# Editing a minibinder against a DUF2750 protein

The binder covers a largely acidic surface of its target, a DUF2750 domain-containing protein from Alteromonadales. This surface includes an exposed strand edge, an acidic loop beside it, and a neighbouring patch of strands where aromatic side chains lie among glutamates.

Target sequence: MSLGSQISAFCKDVKKHQEVWLIEFEEDQFLEWIEEDGTRVLPIWSTESRVERTLQRLDQFGNGTPCGFTFDSFVEEWLPELKEAGIKLGPNWAGDNLTGTTLFPDELIGRIERC

Starting minibinder, 91 residues: QIFRKRENKASEGSKKKFKSEEELKKEMEELVGQSSFLRQLAERHLSPEEIEEVFQEVFLEVVRRAAEGKPVSSHKLFQLLRRKLKEKIAQ

Computed backbone of the complex, before any changes:
């Protein structure tokens, strides 16, 4: 799957379903990626089934569960804190190595608007 | 490249807005109306009466968590709804 198609699918799904999903392990503990330069990235998915497939594929996340938001509540309640902390987003990462693109929150919002 | 569990603070913009059963029910109806996932889960599998039963069960859980000092944020309400809907469907 190309990296551009991950973002494209994310945008299409969000406009259709109005959801954002994370992987949660313990109450308020979420899957996070740390880039080599220390940048924090929050992987997010546009559908619950994408999270379930990820959890089934990657045994290392065996105690993780899908954690859903409406898109509006994610934007209103989470995004300001993520922006202040400099945390980037990783939409619809997939595969054995959970690969994908990272974007700043405002960049992802702009992509969704143009979708 | 390293994935690790991290404690992350939920958005505080979801301060406890649920003061009563009626207010919480309205919020749950809004979630079901906004989310394709919750709407399909509920409306494809459950009668309106069964959905009301789920809302009552979620409300009781919210009360229990409040008594334990664990207030329910917006994303936790979504999670509770998802779980209780799935449980009701499985019965």

At the start, binder Ile2, Arg4 and Arg6 pair through backbone hydrogen bonds with target Ile34, Glu32 and Phe30. Binder Ser35 to Phe37 sit by target His17 and Glu19. The binder's fifth helix lays Phe78 against target Trp21 and Gly68 to Thr70, while its basic side chains reach nearby glutamates.

All structures and binding outcomes here are computed predictions, and none has been measured. Each trial edits the best design so far, called the baseline, and is judged against it.

Trial 1. With E7R/S11A, predicted affinity rises. Binder position 7, in the loop after the strand, only grazes target Asp28 and Gln29 before and after, but arginine probably suits these acidic surroundings better than glutamate. Binder Ala11 rests against target Asp28, whereas the serine only brushed target Glu77 and Glu81. Either edit could be responsible, and both enter the baseline.

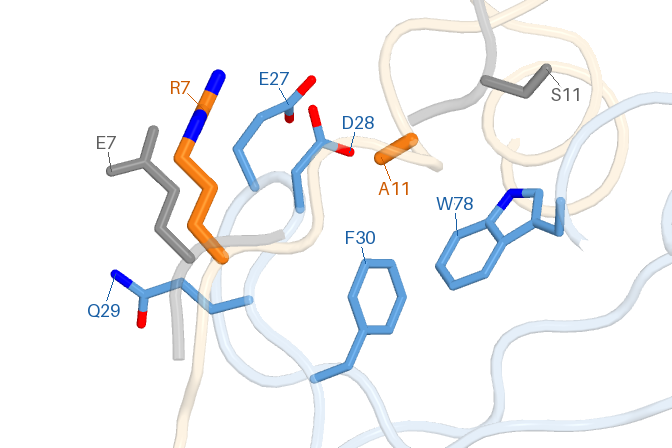
E7R/S11A near target Glu27, Asp28 and Gln29, with the old binder overlaid on the new placement, old side chains in gray, new ones in orange and target residues in blue. The close-ups each come from a single predicted structure, whose polar contacts are dashed; the description keeps to bonds found in a majority of the models.

Trial 2. Q1K/K15T/F78Y comes out behind in the prediction. Binder Tyr78 hydrogen-bonds to target Glu19 but gives up the phenylalanine's contacts with target Trp21 and Phe69, perhaps a poor exchange. At the binder's tip, Lys1 keeps target Trp33 and loses Glu35 and Glu36. Binder position 15 makes no lasting contact in either form.

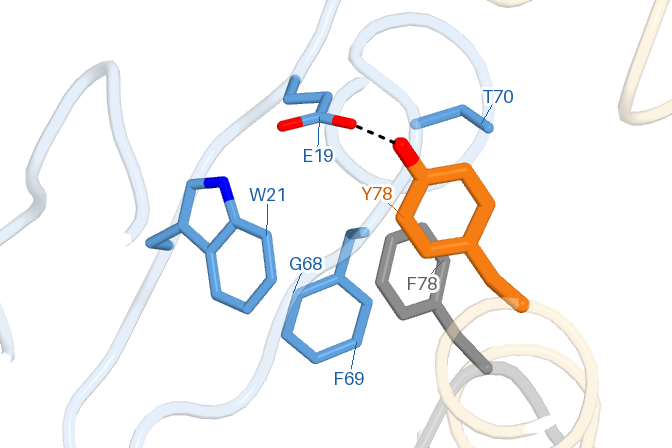
F78Y among target Glu19, Trp21 and Gly68 to Thr70.

Trial 3. Predicted affinity falls sharply with Q1F/F78W. In the baseline, binder Gln1 touches target Trp33, Glu35 and Glu36, and binder Phe78 fits against target Trp21, Gly68 and Phe69. Tryptophan may be too bulky for that site, but the variant cannot be placed reliably, so there are no new contacts to check.

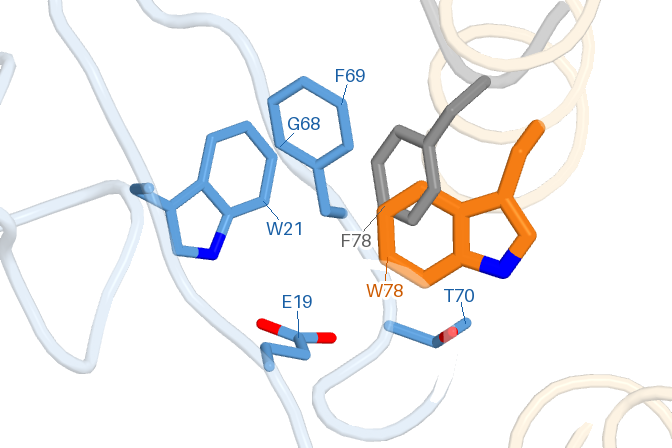
F78W beside target Trp21, Gly68 and Phe69.

Trial 4. F3Y/K5N/R82L is far less likely to bind, by the model, and yields no dependable complex. Tyrosine brings a hydroxyl to where binder Phe3 meets the hydrophobic target residues Leu31, Trp33, Phe61, Trp93 and Leu98. Asparagine, a poor strand former, replaces binder Lys5 beside target Phe25. Leucine cannot keep binder Arg82's salt bridges to target Glu48 and Glu52. Any of these could contribute.

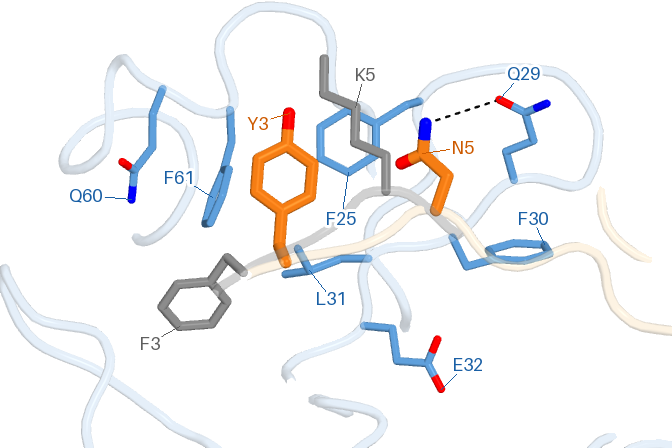
F3Y/K5N near target Phe25, Leu31 and Phe61.

Trial 5. Under R6K/R7A/F78V, the modelled interface deteriorates severely. The binder's position becomes uncertain, leaving only the old contacts as a guide. Valine probably cannot span the surface that binder Phe78 covered, lysine may alter binder Arg6's salt bridge to target Glu32, and alanine removes a positive charge near the target's acidic loop.

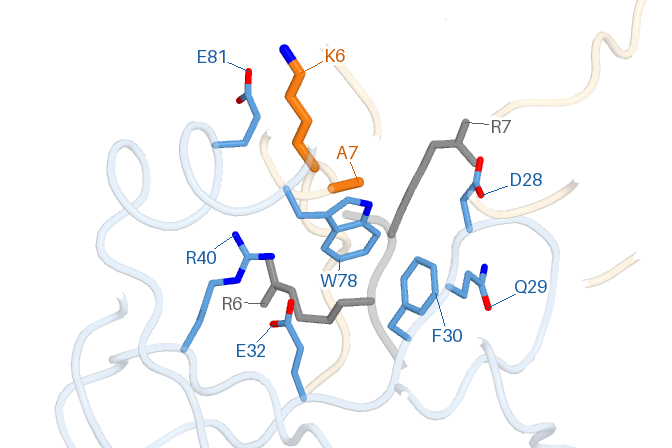
R6K/R7A overlaid on the baseline's placement, near target Asp28, Phe30 and Glu32.

Trial 6. Predicted binding is reduced by S36T/R82L. Binder Thr36 reproduces the serine's hydrogen bonds to target His17 and Glu19. Binder Leu82 still touches target Trp21, but the salt bridges to target Glu48 and Glu52 disappear. The lost charge pairing is the likelier cause, although the edits are not tested separately.

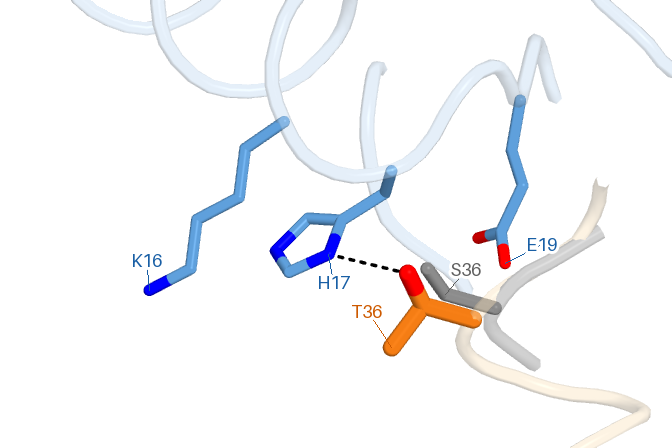
S36T beside target Lys16, His17 and Glu19.

Trial 7. F37W/L38Y, in the binder's third helix, lowers predicted affinity. Binder Phe37 lay against target Trp21 and Glu48, whereas the larger tryptophan meets target His17, and binder Ser36 loses its hydrogen bonds to that histidine. Binder Tyr38, like the leucine, only skims target Glu19. The added bulk seems to unseat the start of this helix.

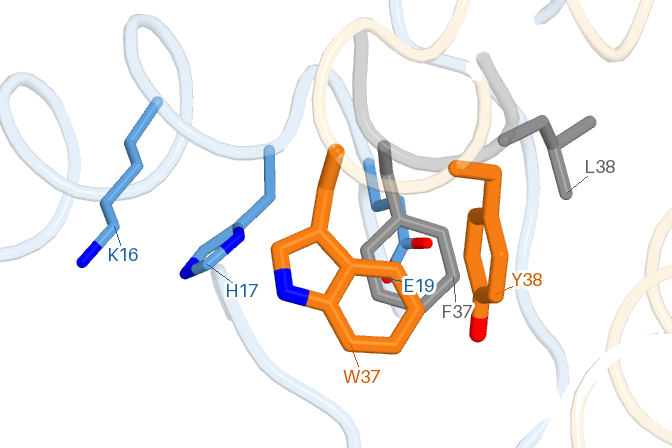
F37W/L38Y near target His17 and Glu19, with the old binder overlaid on the new placement.

Trial 8. F3Q/A10L/R82E comes out far behind in the prediction, with no trustworthy arrangement of the two chains. Binder Phe3's hydrophobic ring gives way to a polar group, and leucine may crowd target Trp78 and Glu81, which binder Ala10 touched. Binder Glu82 would be expected to repel target Glu48 and Glu52, the arginine's former partners.

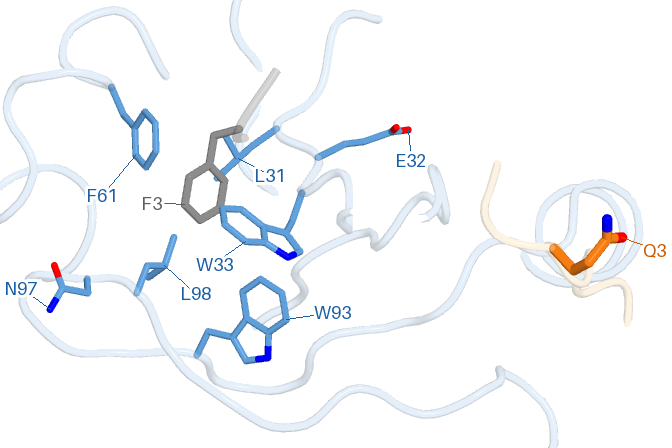
F3Q overlaid on the baseline's placement, among target Leu31, Trp33, Phe61 and Leu98.

Trial 9. With S36R/H75F, predicted binding is greatly reduced, and the model cannot settle on a complex. Arginine may not fit where the small binder Ser36 approaches target His17. In the fifth helix, phenylalanine could mimic binder His75's packing against target Cys67 and Phe69, but cannot supply its hydrogen bond to target Asp28.

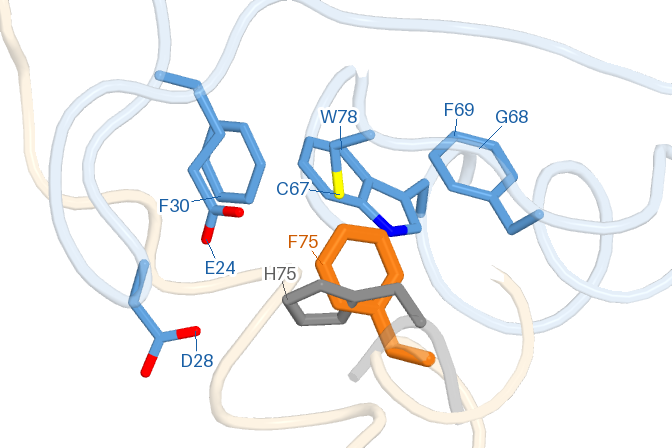
H75F beside target Asp28, Cys67 and Phe69.

Trial 10. R4E/F78M/R82K makes the design much less likely to bind, by the model. The new geometry is too uncertain to interpret. Binder Arg4, which lay against target Ile34, becomes acidic near target Glu32. Methionine lacks binder Phe78's flat ring, and lysine keeps binder Arg82's charge without its broad hydrogen-bonding group. Even these conservative exchanges may add to the loss.

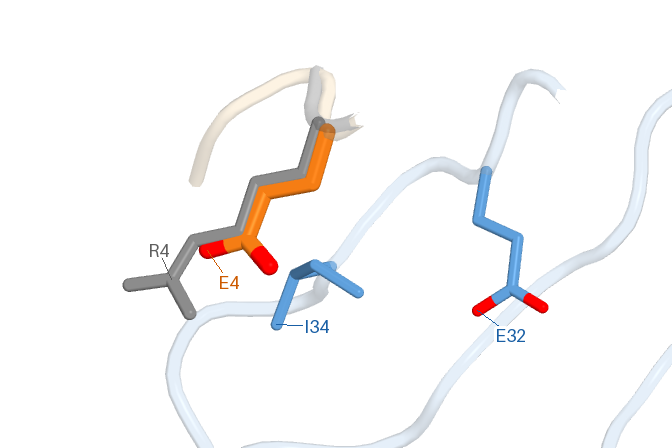
R4E beside target Glu32 and Ile34.

Trial 11. The modelled interface improves with S36G/S74K/K76R. Binder Arg76 keeps the lysine's salt bridge to target Glu24 and extends the pairing to target Glu27 and Asp28, a plausible source of the gain. Binder Gly36 retains the backbone hydrogen bonds to target His17 and Glu19 without needing a side chain. Binder Lys74 loses the serine's hydrogen bond to target Glu77 but stays near that acid. All three edits join the baseline.

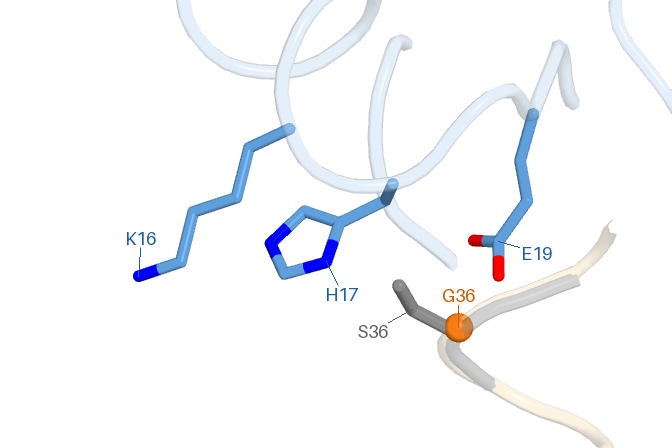
S36G beside target Lys16, His17 and Glu19.

Trial 12. Predicted affinity falls with R6Y/F55Y. Binder Tyr6 preserves the strand pairing and reaches the hydrophobic target residues Leu42, Trp78, Leu82 and Ile87, at the cost of the arginine's salt bridge to target Glu32. Binder position 55, in the fourth helix, has no persistent target contact, so any effect there is probably indirect. A wider contact surface does not ensure a better prediction.

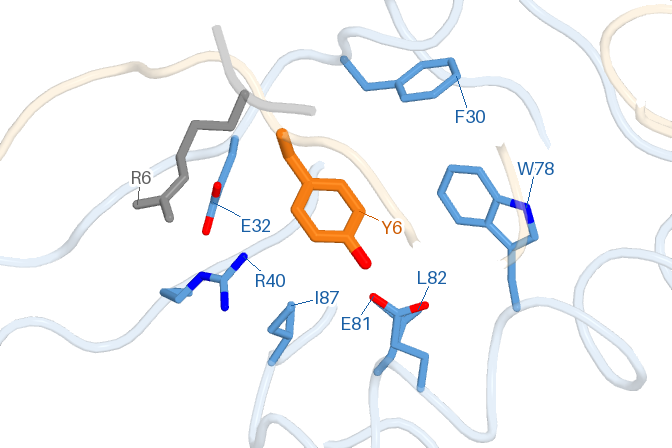
R6Y among target Glu32, Trp78, Leu82 and Ile87.

Trial 13. K5I/R7E sharply reduces predicted binding. Binder Ile5 touches target Phe25 and Gln29 just as the lysine did. Binder Glu7 loses the arginine's hydrogen bond to the backbone of target Glu27 and puts negative charge near target Asp28. This charge reversal is the more plausible cause, in keeping with trial 1.

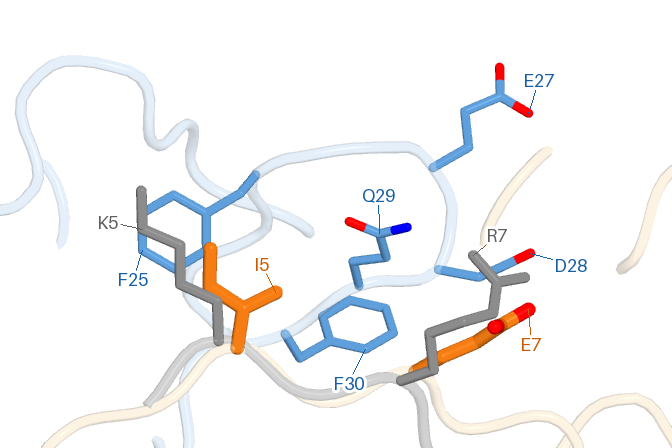
K5I/R7E near target Phe25, Glu27, Asp28 and Gln29.

Trial 14. K5I/R6Y comes out behind in the prediction. Binder Ile5 again keeps the old contacts, while binder Tyr6 reaches the hydrophobic patch around target Trp78 and hydrogen-bonds to target Glu81. These gains may not repay the loss of both the salt bridge to target Glu32 and binder Arg7's bond to target Glu27.

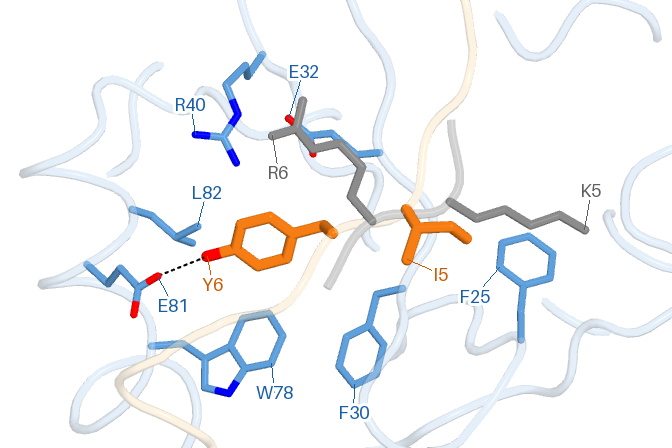
K5I/R6Y with target Phe25, Glu32, Trp78 and Glu81.

Trial 15. With R7E/S35P/Q79S, the modelled interface deteriorates greatly. Binder Glu7 again forfeits the bond to target Glu27, and binder Pro35 lacks the serine's hydrogen bond to target Glu19. Binder Ser79 appears too short to reach the backbone of target Pro66 and Gly68 as glutamine did. Each edit removes hydrogen bonding, so the cost may be shared.

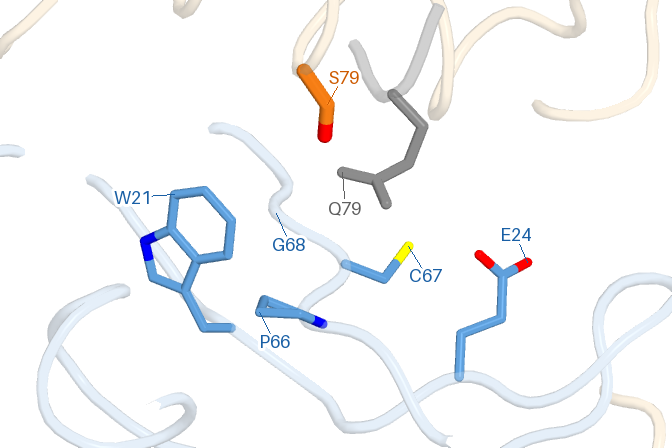
Q79S near target Trp21 and Pro66 to Gly68.

Trial 16. Predicted affinity falls steeply with K5L/R6L/Q79R. Binder Leu5 keeps the lysine's contacts, and binder Leu6 trades the salt bridge to target Glu32 for contact with target Trp78. Binder Arg79 pairs with target Glu24 but loses the bond to target Gly68. Adjacent leucines may suit the strand poorly, though the contacts alone do not explain so large a drop.

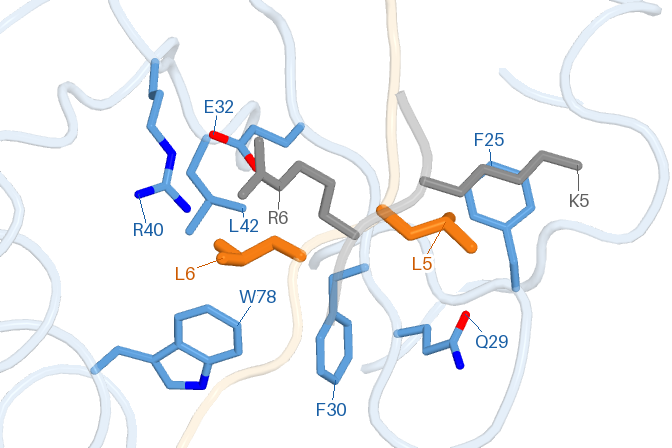
K5L/R6L near target Phe25, Gln29, Glu32 and Trp78.

Trial 17. K5I/R6Y/A42L comes out ahead in the prediction. Binder Ile5 still meets target Phe25 and Gln29, and binder Tyr6 again exchanges the salt bridge for the hydrophobic patch and a bond to target Glu81. Only A42L distinguishes this variant from trial 14, so it makes the difference in this setting. Neither alanine nor leucine at binder position 42 holds a target contact; leucine may instead stabilize the third helix or its packing within the binder. All three edits are carried forward.

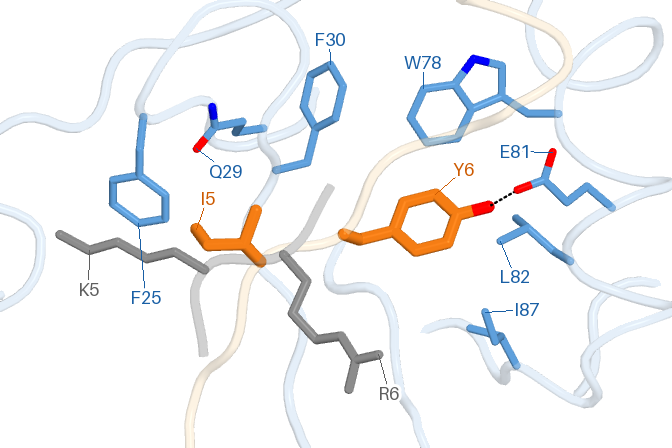
K5I/R6Y among target Phe25, Trp78, Glu81, Leu82 and Ile87.

Trial 18. F3R/L31I/F78I is far less likely to bind, by the model, and gives no credible placement. Arginine brings charge to binder Phe3's hydrophobic site, and branched isoleucine replaces binder Phe78's ring over target Gly68 to Thr70. Either seems more costly than editing binder Leu31, which only brushed target Thr70.

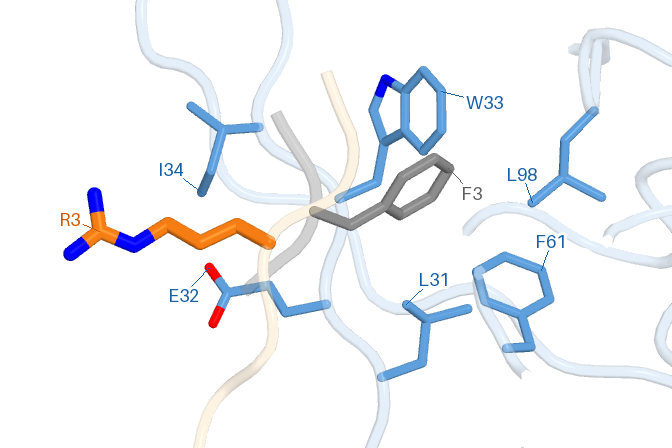
F3R among target Leu31, Trp33, Phe61 and Leu98.

The best design is that of trial 17. It carries K5I/R6Y/E7R/S11A/S36G/A42L/S74K/K76R, has a confidently modelled interface, and finishes far ahead of the start in the prediction.

Final sequence: QIFRIYRNKAAEGSKKKFKSEEELKKEMEELVGQSGFLRQLLERHLSPEEIEEVFQEVFLEVVRRAAEGKPVSKHRLFQLLRRKLKEKIAQ

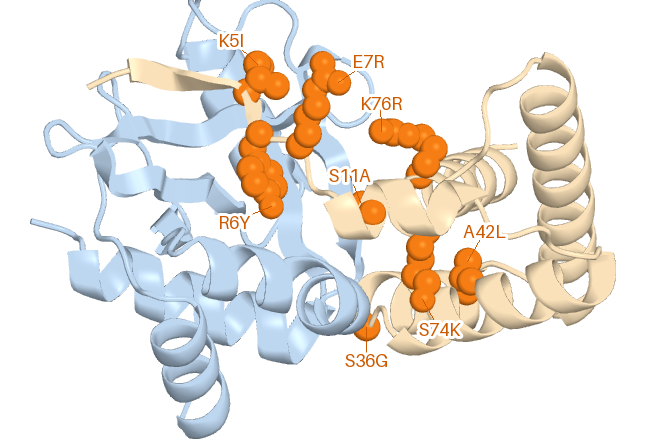
The final complex, with the target in pale blue, the binder in pale orange and side chains that differ from the start as orange spheres.

Against this target, the predictions favor a binder strand paired with target Phe30 to Ile34, together with a helix across target Pro66 to Thr70. Phenylalanine is favored at binder position 3, against target Leu31, Trp33 and Phe61, and at binder position 78, over target Gly68 and Phe69. Every variant replacing either ring fares worse, although each also carries other edits.

Around these rings, the predictions favor positive charge and hydrogen bonding: binder Arg7 and Arg76 by the target's acidic loop, binder Arg82 by target Glu48, binder His75 by target Asp28, and binder Gln79 along the target backbone. A small residue at binder position 36 suits the close approach to target His17. Binder Tyr6 can cover the patch around target Trp78, but comes out ahead only in the design that also has binder Leu42, so positions away from the interface deserve attention. The predictions argue against acidic side chains facing the target's acids, extra bulk at binder positions 36 to 38, and shortening side chains that reach polar partners.